Biochemist: How does a helical binder cover a sheet of greasy side chains while satisfying the charges and backbone groups around its rim? That is the problem posed by this site on the C-terminal cupin domain of a type II phosphomannose isomerase from Aquabacterium.

The target sequence is: MSPTDLPAAAHLDEAEQRPWGSFEVLAERPAIKLKRLDVQPGARLSLQRHRLRHEHWFVIDGLAEVEVDGTPCTLGPGDSINVPLGAWHRLANIGQGPLTLIEIQTGSGLREDDIERAADDYGRHLPGAAS

The starting minibinder, 71 residues long, is: LEERAREVSEMLDRAIEEVERRIEEEDDEDDRFKLKILKHLRKYFRKLRREGKLNENSFEFFKFVIELVME

Structure prediction before any mutation:
């Protein structure tokens, strides 16, 4: 790897890559963070929860399955769902094309490390992933 | 439904005009950030309105975000 092969920098206006797709932070203030997520067909995010924030999801395009505390719900363009503090949740793209949605985080601590993962198709939830 | 869509559309337009006016008076990074978000919201709102995809939860969501951004 050459010195010019630095990872795609977290610039203003640049999406951050993840195994399931990407996200971009559109606005950030101490009590509110606005993100756009782009999820590849057939991909899903980790099953996760947050201690310090609510999340509000709004589908712009595509077809999502959202599980909140074990209850699945299907969302298409124009639909929204709220994720309460501490609720286990997972977002999946169950459509054939890209899923685009807006995520708004509100709460007392909007750090990206405020996340607990229980299951992750990409192994990010625990070292070794096995029991 | 159309009356609600008109209300939210007017909220978006008015918010954008106000932030643009503030930037003309004194260019400020916070106002530029607000304007960027509001223009994304207007783009998405207009797209969904054209497609007939707006519903009551859509209006609540957009109003919520506009108010948070304009604080």
């Amino acid at each position: 790897m050459s010195p010019t092969d630095l990872p795609a920098a977290a610039h203003l206006d640049e999406a951050e890559q993840r195994p399931w797709g990407s996200f971009e932070v559109l606005a950030e203030r101490p009590a509110i963070k606005l993100k756009r997520l782009d999820v590849q067909p057939g991909a899903r995010l980790s099953l996760q929860r947050h201690r310090l924030r609510h999340e509000h999801w709004f589908v712009i395009d595509g077809l999502a399955e959202v599980e909140v505390d074990g209850t699945p719900c299907t969302l298409g363009p124009g639909d929204s769902i709220n994720v309460p503090l501490g609720a286990w949740h997972r977002l999946a793209n169950i459509g054939q094309g890209p899923l685009t949605l807006i995520e708004i985080q509100t709460g007392s601590g909007l750090r990206e490390d405020d996340i607990e993962r229980a299951a992750d198709d990409y192994g990010r939830h625990l070292p070794g992933a096995a029991s | 439904l159309e009356e609600r869509a008109r209300e939210v559309s007017e909220m978006l337009d008015r918010a954008i005009e106000e932030v643009e006016r503030r930037i003309e008076e004194e260019d400020d990074e916070d106002d530029r950030f607000k304007l960027k978000i509001l223009k994304h919201l207007r783009k998405y709102f207009r797209k969904l309105r054209r497609e007939g995809k707006l519903n009551e939860n859509s209006f609540e969501f957009f109003k919520f975000v506009i108010e948070l951004v304009m604080e």

Structural biologist: All the structures and outcomes here are computed, and none comes from an assay. Mutations are always in the binder, and each mutant is compared with the baseline, the best design so far.

Biochemist: Take F33Y with F62E. F33, in helix 2, lies against target A27 and E28, and F62, in helix 3, against target F58. Is this a gain-of-affinity pair?

Structural biologist: No, predicted affinity falls sharply, and no reliable binding mode emerges. Placing a carboxylate beside an aromatic surface may be costly, but the two mutations' effects can't be separated.

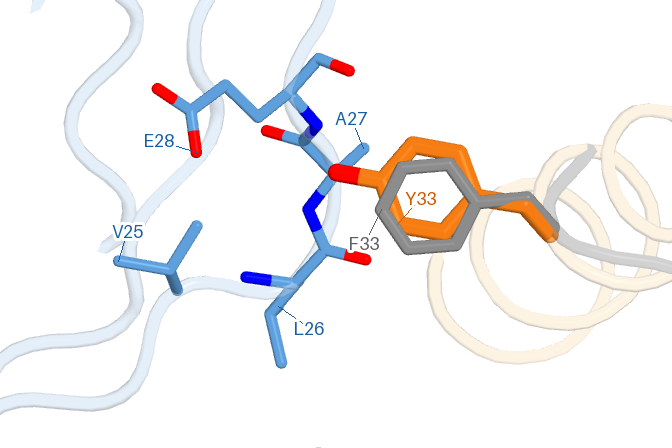
F33Y overlaid on the earlier pose, with the old side chain gray, the new one orange, and target V25, L26, A27 and E28 blue. Each close-up shows one of several predicted models, with close polar atoms joined by dashes; only those that persist from model to model count as bonds in the text.

Biochemist: K47, in helix 2, only grazes target I60 and D61. Is it correct that K47A outperforms the baseline?

Structural biologist: Incorrect; it is predicted to underperform badly. Alanine makes no lasting contact, and binder F61 loses target I102. A long side chain here may support the packing more than its light contacts suggest.

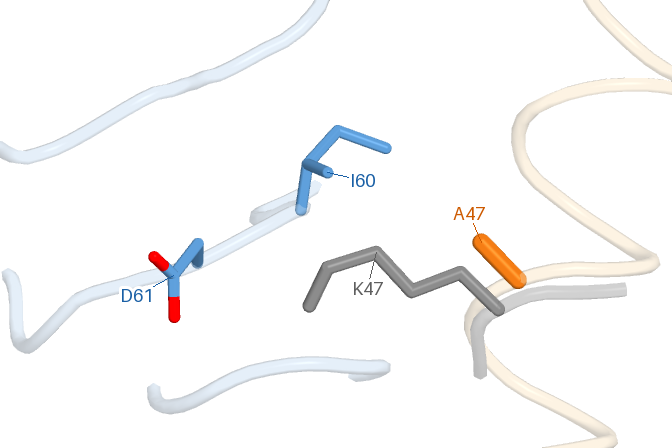
K47A beside target I60 and D61.

Biochemist: K36, in helix 2, brushes target E24. S58, in helix 3, meets target F58 and hydrogen-bonds to the G78 backbone. Is K36F with S58Q a gain, a loss or neutral?

Structural biologist: A large predicted loss, with no convincing placement on the target. Glutamine may be too long for serine's close approach to the backbone, though K36F could also be responsible.

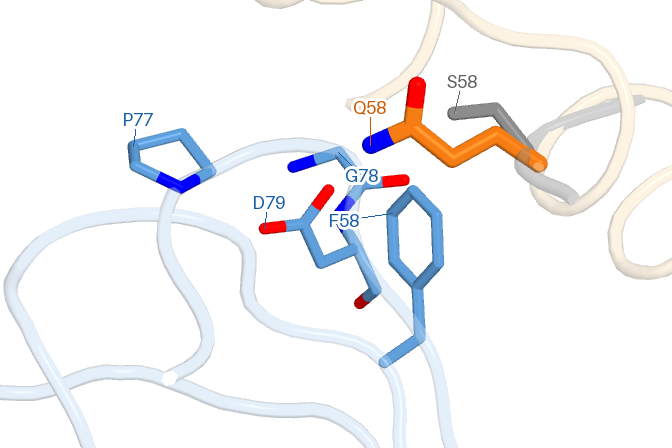
S58Q overlaid on the earlier pose, near target F58, P77, G78 and D79.

Biochemist: L48, in helix 2, rests on target F58 and P77, and F62 shares that F58. Is binding preserved, improved or reduced after L48M with F62Y?

Structural biologist: Greatly reduced, in the model. Both new residues keep the same partners, so the contacts don't explain the drop.

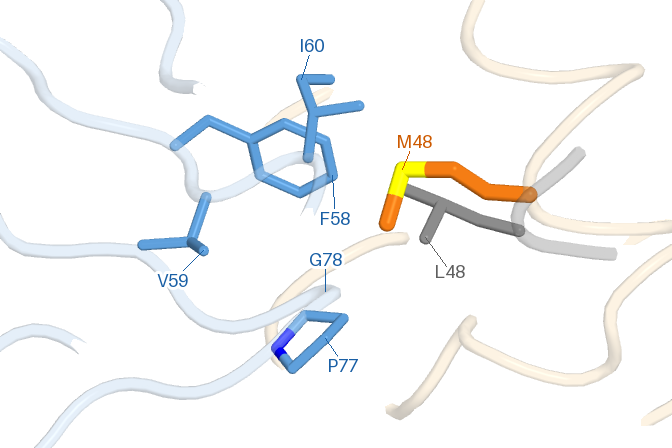
L48M with target F58, I60 and P77.

Biochemist: True or false: K47Q, replacing the lysine that skims target I60 and D61, would favor binding.

Structural biologist: False; it is expected to disfavor binding. Glutamine retains only a glancing contact with I60. It may give up an attraction to D61 without adding enough packing to compensate.

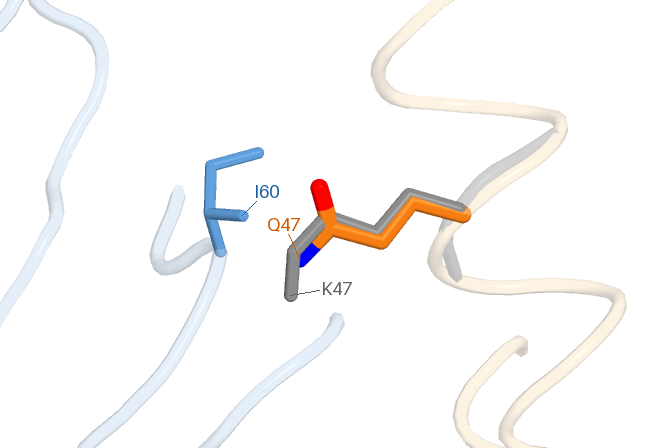
K47Q near target I60, with the old binder overlaid on the new pose.

Biochemist: F61, in helix 3, sits on target F58, I102 and I104. Does F61Y gain affinity?

Structural biologist: No, computed affinity drops steeply. The binder adopts a different pose, with the tyrosine against target I104 and T106. The original hydrophobic patch probably offers no partner for a buried hydroxyl.

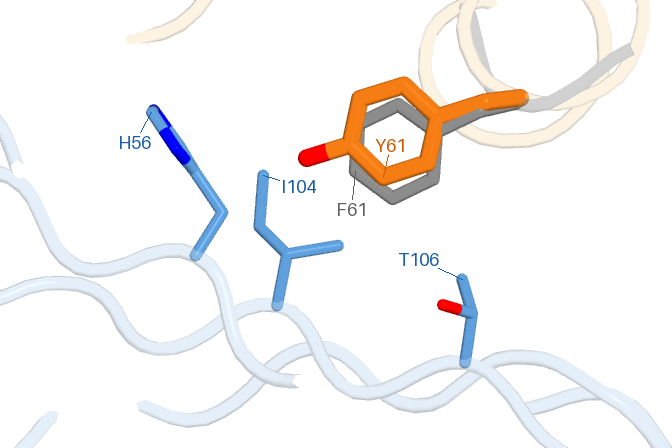
F61Y near target H56, I104 and T106, with the old binder overlaid on the new pose.

Biochemist: F64, a helical turn along, contacts target H56 and I104. Is it correct that F64W outperforms the baseline?

Structural biologist: Correct; it is predicted to bind better, and F64W joins the baseline. Tryptophan has the same partners, so its larger ring may simply cover them more fully.

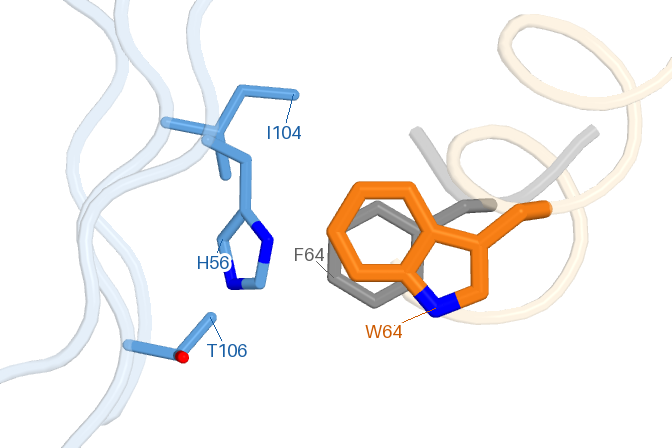
F64W with target H56, I104 and T106.

Biochemist: Y44, in helix 2, lies on target I60 and I102, and K47 now rests on I60 too. How would you label Y44W with K47Y: gain, loss or neutral?

Structural biologist: Neutral by prediction, so neither is kept. W44 adds target P7, L26 and L34, while Y47 adds D5, L6 and a hydrogen bond to D61. Binder E29 and K43 also gain contacts, but F61 loses target I102. Gains at the rim may be offset in the center.

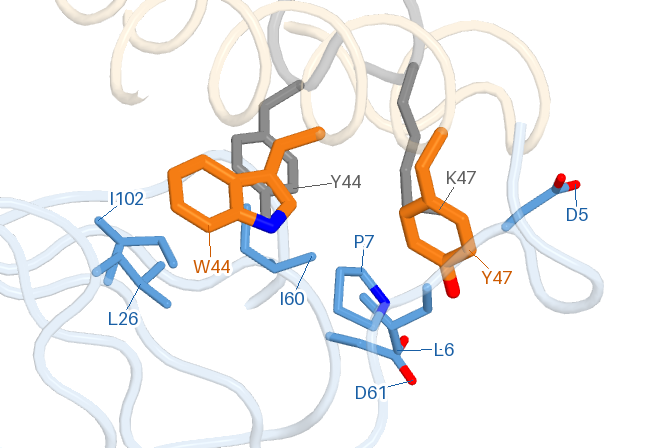
Y44W and K47Y among target D5, L6, P7, L26, I60, D61 and I102.

Biochemist: K36 now lightly touches target L26 and A27. N57, in helix 3, hydrogen-bonds to target S80 and the G78 backbone. Does K36R with N57Q preserve, improve or reduce binding?

Structural biologist: It improves predicted binding, and both enter the baseline. Binder R36 lies against target L12 and A27, while Q57 contacts target D79 and hydrogen-bonds to the S80 backbone. Binder S58 also gains a backbone-to-backbone hydrogen bond with target G78. Longer reach may help at both positions, but neither earns the credit alone.

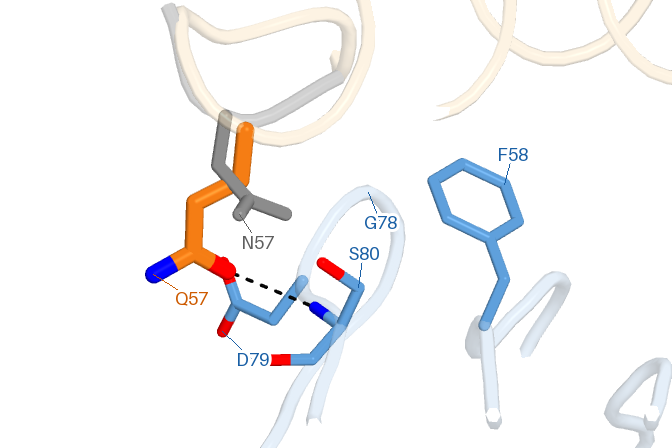
N57Q with target F58, G78, D79 and S80.

Biochemist: True or false: on this baseline, where F61 still covers target F58, I102 and I104, F61Y would favor binding.

Structural biologist: False; modelled binding is much worse. Again the pose changes and tyrosine ends up on target I104 and T106, suggesting that the hydroxyl remains unwelcome.

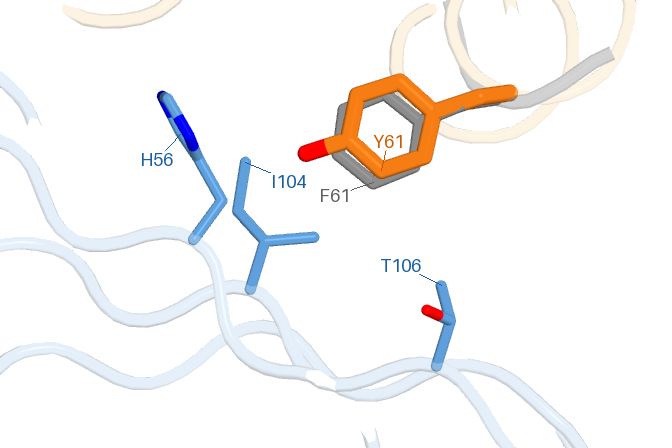
F61Y beside target H56, I104 and T106, with the old binder superimposed on the new pose.

Biochemist: D30, in helix 2, forms a salt bridge with target R29, and Y44 covers target I60 and I102. Does D30E with Y44T raise affinity?

Structural biologist: No, predicted affinity is far lower, and the binder has no dependable pose. Glutamate keeps the charge whereas threonine gives up the ring, so I suspect Y44T, although this pair can't establish that.

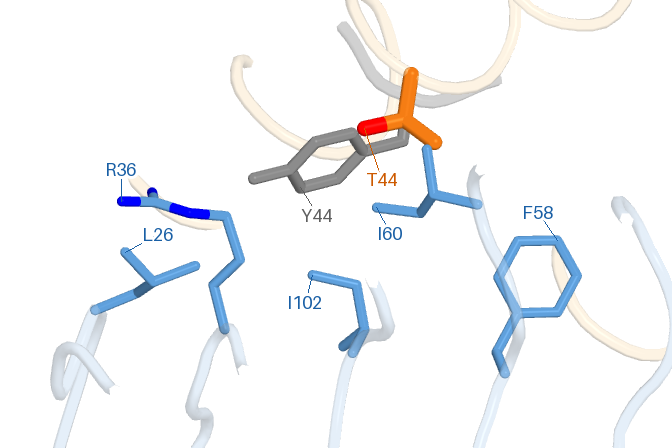
Y44T with target L26, R36, F58, I60 and I102.

Biochemist: K47 leans on target I60. Is it correct that K47Y alone beats the baseline?

Structural biologist: Incorrect; computed performance is on par, and lysine stays. Tyrosine also rests on I60, while binder R36 loses target L12. A positive charge seems dispensable if the replacement supplies enough nonpolar surface.

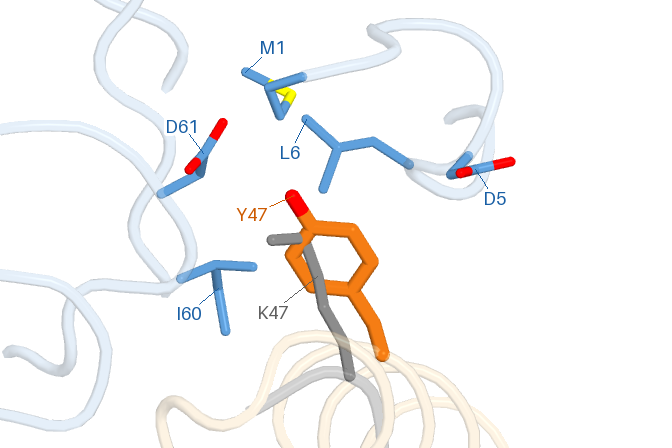
K47Y near target M1, D5, L6, I60 and D61.

Biochemist: Y44T alone replaces the ring over target I60 and I102. Gain, loss or neutral?

Structural biologist: A large predicted loss, again without a credible pose, so the damage doesn't require D30E. Threonine is probably too short and polar to cover those isoleucines.

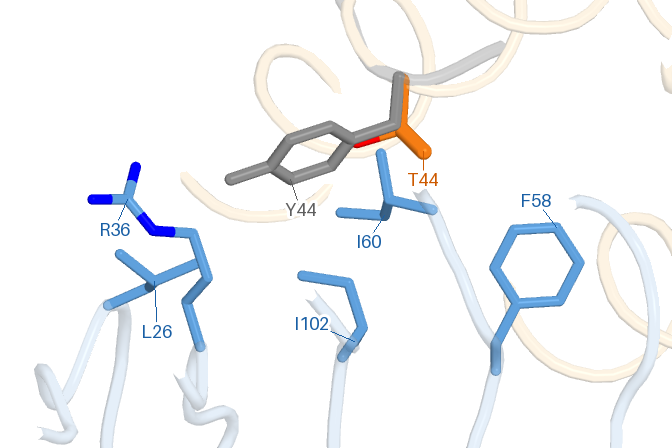
Y44T among target L26, R36, F58, I60 and I102.

Biochemist: E56, in helix 3, has no stable contact with the target. Is binding preserved, improved or reduced by E56D?

Structural biologist: Preserved, in the prediction, and the baseline stands. Aspartate finds no partner either, and binder Q57 loses its packing against target D79, apparently at little cost.

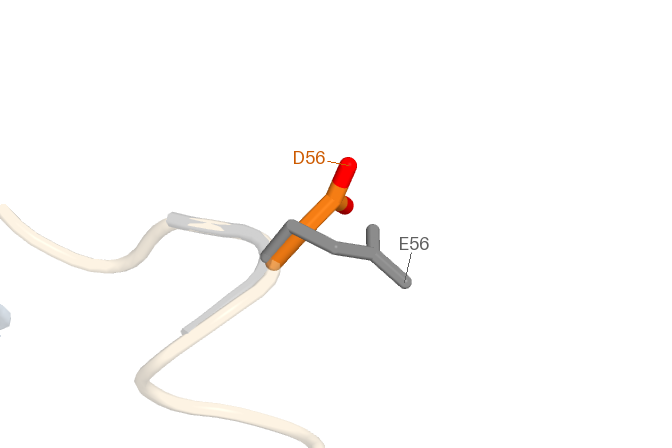
E56D, with no target residue close enough to draw.

Biochemist: D31 and K39, in helix 2, also lack consistent target partners. True or false: D31S with K39R would favor binding.

Structural biologist: False; expected binding is about the same, and neither is adopted. The replacements don't engage the target either, which probably explains it.

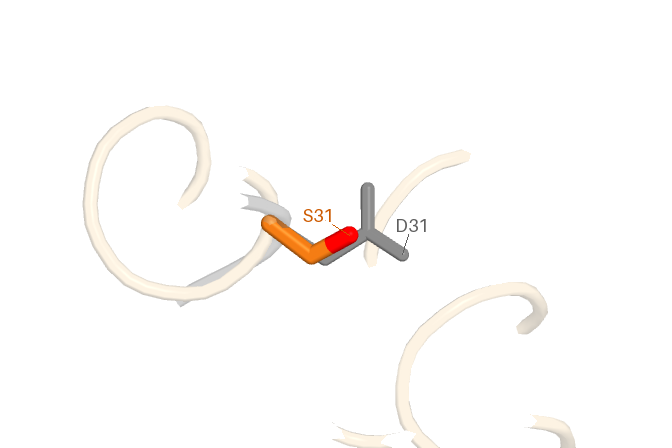
D31S, with no target residue within drawing range.

Biochemist: D30 pairs with target R29, and Y44 lies over target I60 and I102. Is D30M with Y44F a gain-of-affinity pair?

Structural biologist: No, predicted affinity falls heavily, and the binder's placement becomes uncertain. Methionine can't form the salt bridge, and phenylalanine lacks tyrosine's hydroxyl. Either loss could matter.

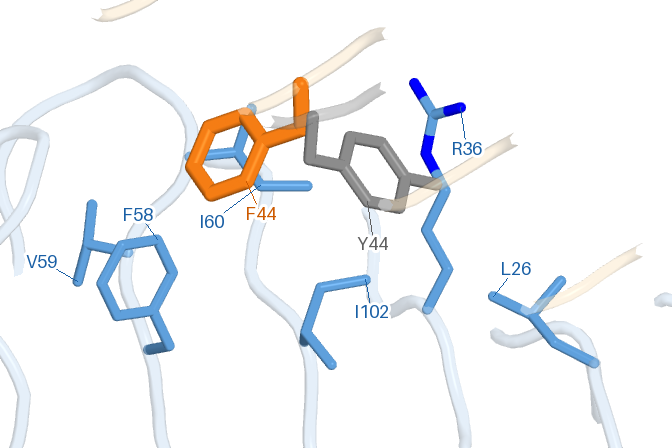
Y44F near target L26, R36, F58, I60 and I102.

Biochemist: I37, in helix 2, touches target A27 and L34, while F61 sits on target F58, I102 and I104. Is it correct that I37M with F61Y outperforms the baseline?

Structural biologist: Incorrect; it does far worse in the model. The binder repositions, with M37 on target F58 and I102, and Y61 on I104 and T106. F61Y alone behaves similarly, so it probably suffices, and methionine offers no rescue.

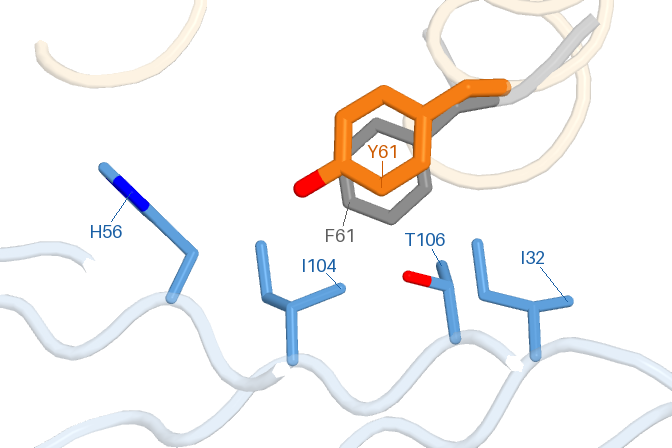
F61Y near target I32, H56, I104 and T106, with the old binder overlaid on the new pose.

Biochemist: Y44 and K47 share target I60, and Y44 also reaches I102. Label Y44I with K47Y as gain, loss or neutral.

Structural biologist: A predicted loss. I44 keeps both partners, and Y47 keeps I60 and hydrogen-bonds to target D61. However, binder R36 loses target L12, and F61 loses target I102. Since K47Y alone is neutral, the smaller residue at 44 is the likelier cause.

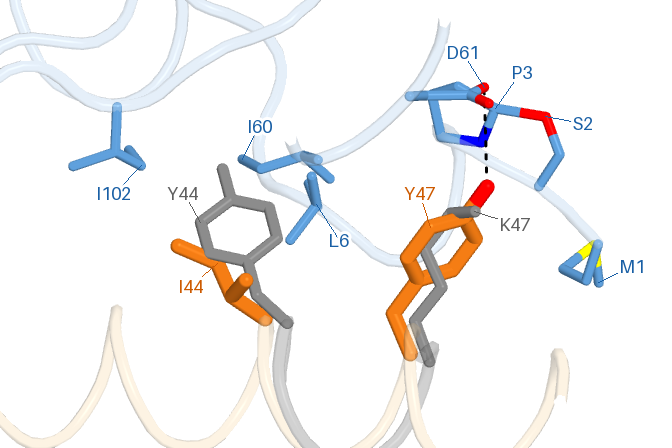
Y44I and K47Y with target L6, I60, D61 and I102.

Biochemist: N55, in the loop before helix 3, hydrogen-bonds to target D79. Does N55L preserve, improve or reduce binding?

Structural biologist: It greatly reduces computed binding. Leucine holds no contact and the pose shifts, separating binder F33 from target A27 and I32, and binder R36 from target L12. That hydrogen bond may help align the whole binder.

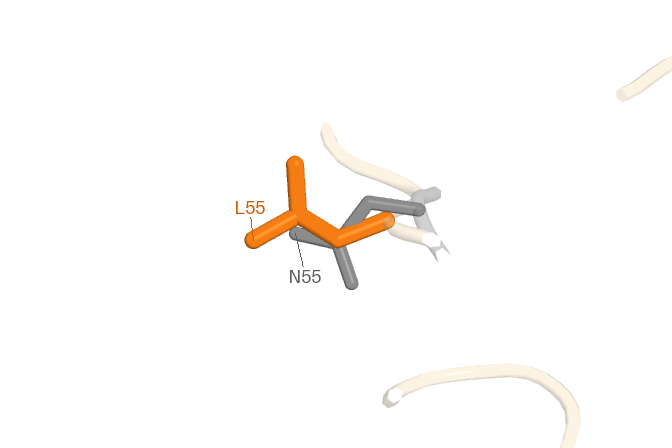
N55L with the old binder overlaid on the new pose and no target residue close enough to draw.

Biochemist: Which design comes out best overall?

Structural biologist: The one carrying K36R, N57Q and F64W. It is predicted to bind better than the starting design, with a confidently modelled interface.

Its sequence is: LEERAREVSEMLDRAIEEVERRIEEEDDEDDRFKLRILKHLRKYFRKLRREGKLNEQSFEFFKWVIELVME

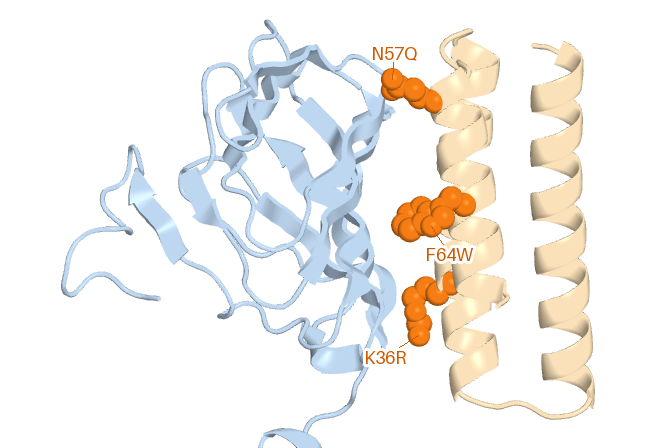
The whole final complex, with the target pale blue, the binder pale orange, and side chains that differ from the start as orange spheres.

Biochemist: So what does this target want from a binder?

Structural biologist: The predictions favor aromatic cover for its hydrophobic strands: phenylalanine at binder position 61 over target F58, I102 and I104, tryptophan at 64 over H56 and I104, and a large ring such as tyrosine at 44 over I60 and I102. At 47, lysine or tyrosine suits target I60.

At the rim, they favor hydrogen bonds from binder N55, Q57 and S58 to target G78 through S80, with binder R36 reaching target L12 and A27. Binder D30 keeps its salt bridge to target R29, and L48 and F62 stay on target F58. Of these positions, only 55 is changed on its own, so the others' preferences are less certain.

They argue against a hydroxyl at 61, threonine or probably isoleucine at 44, alanine or glutamine at 47, and leucine at 55. Extra peripheral contacts alone are no assurance of better predicted binding.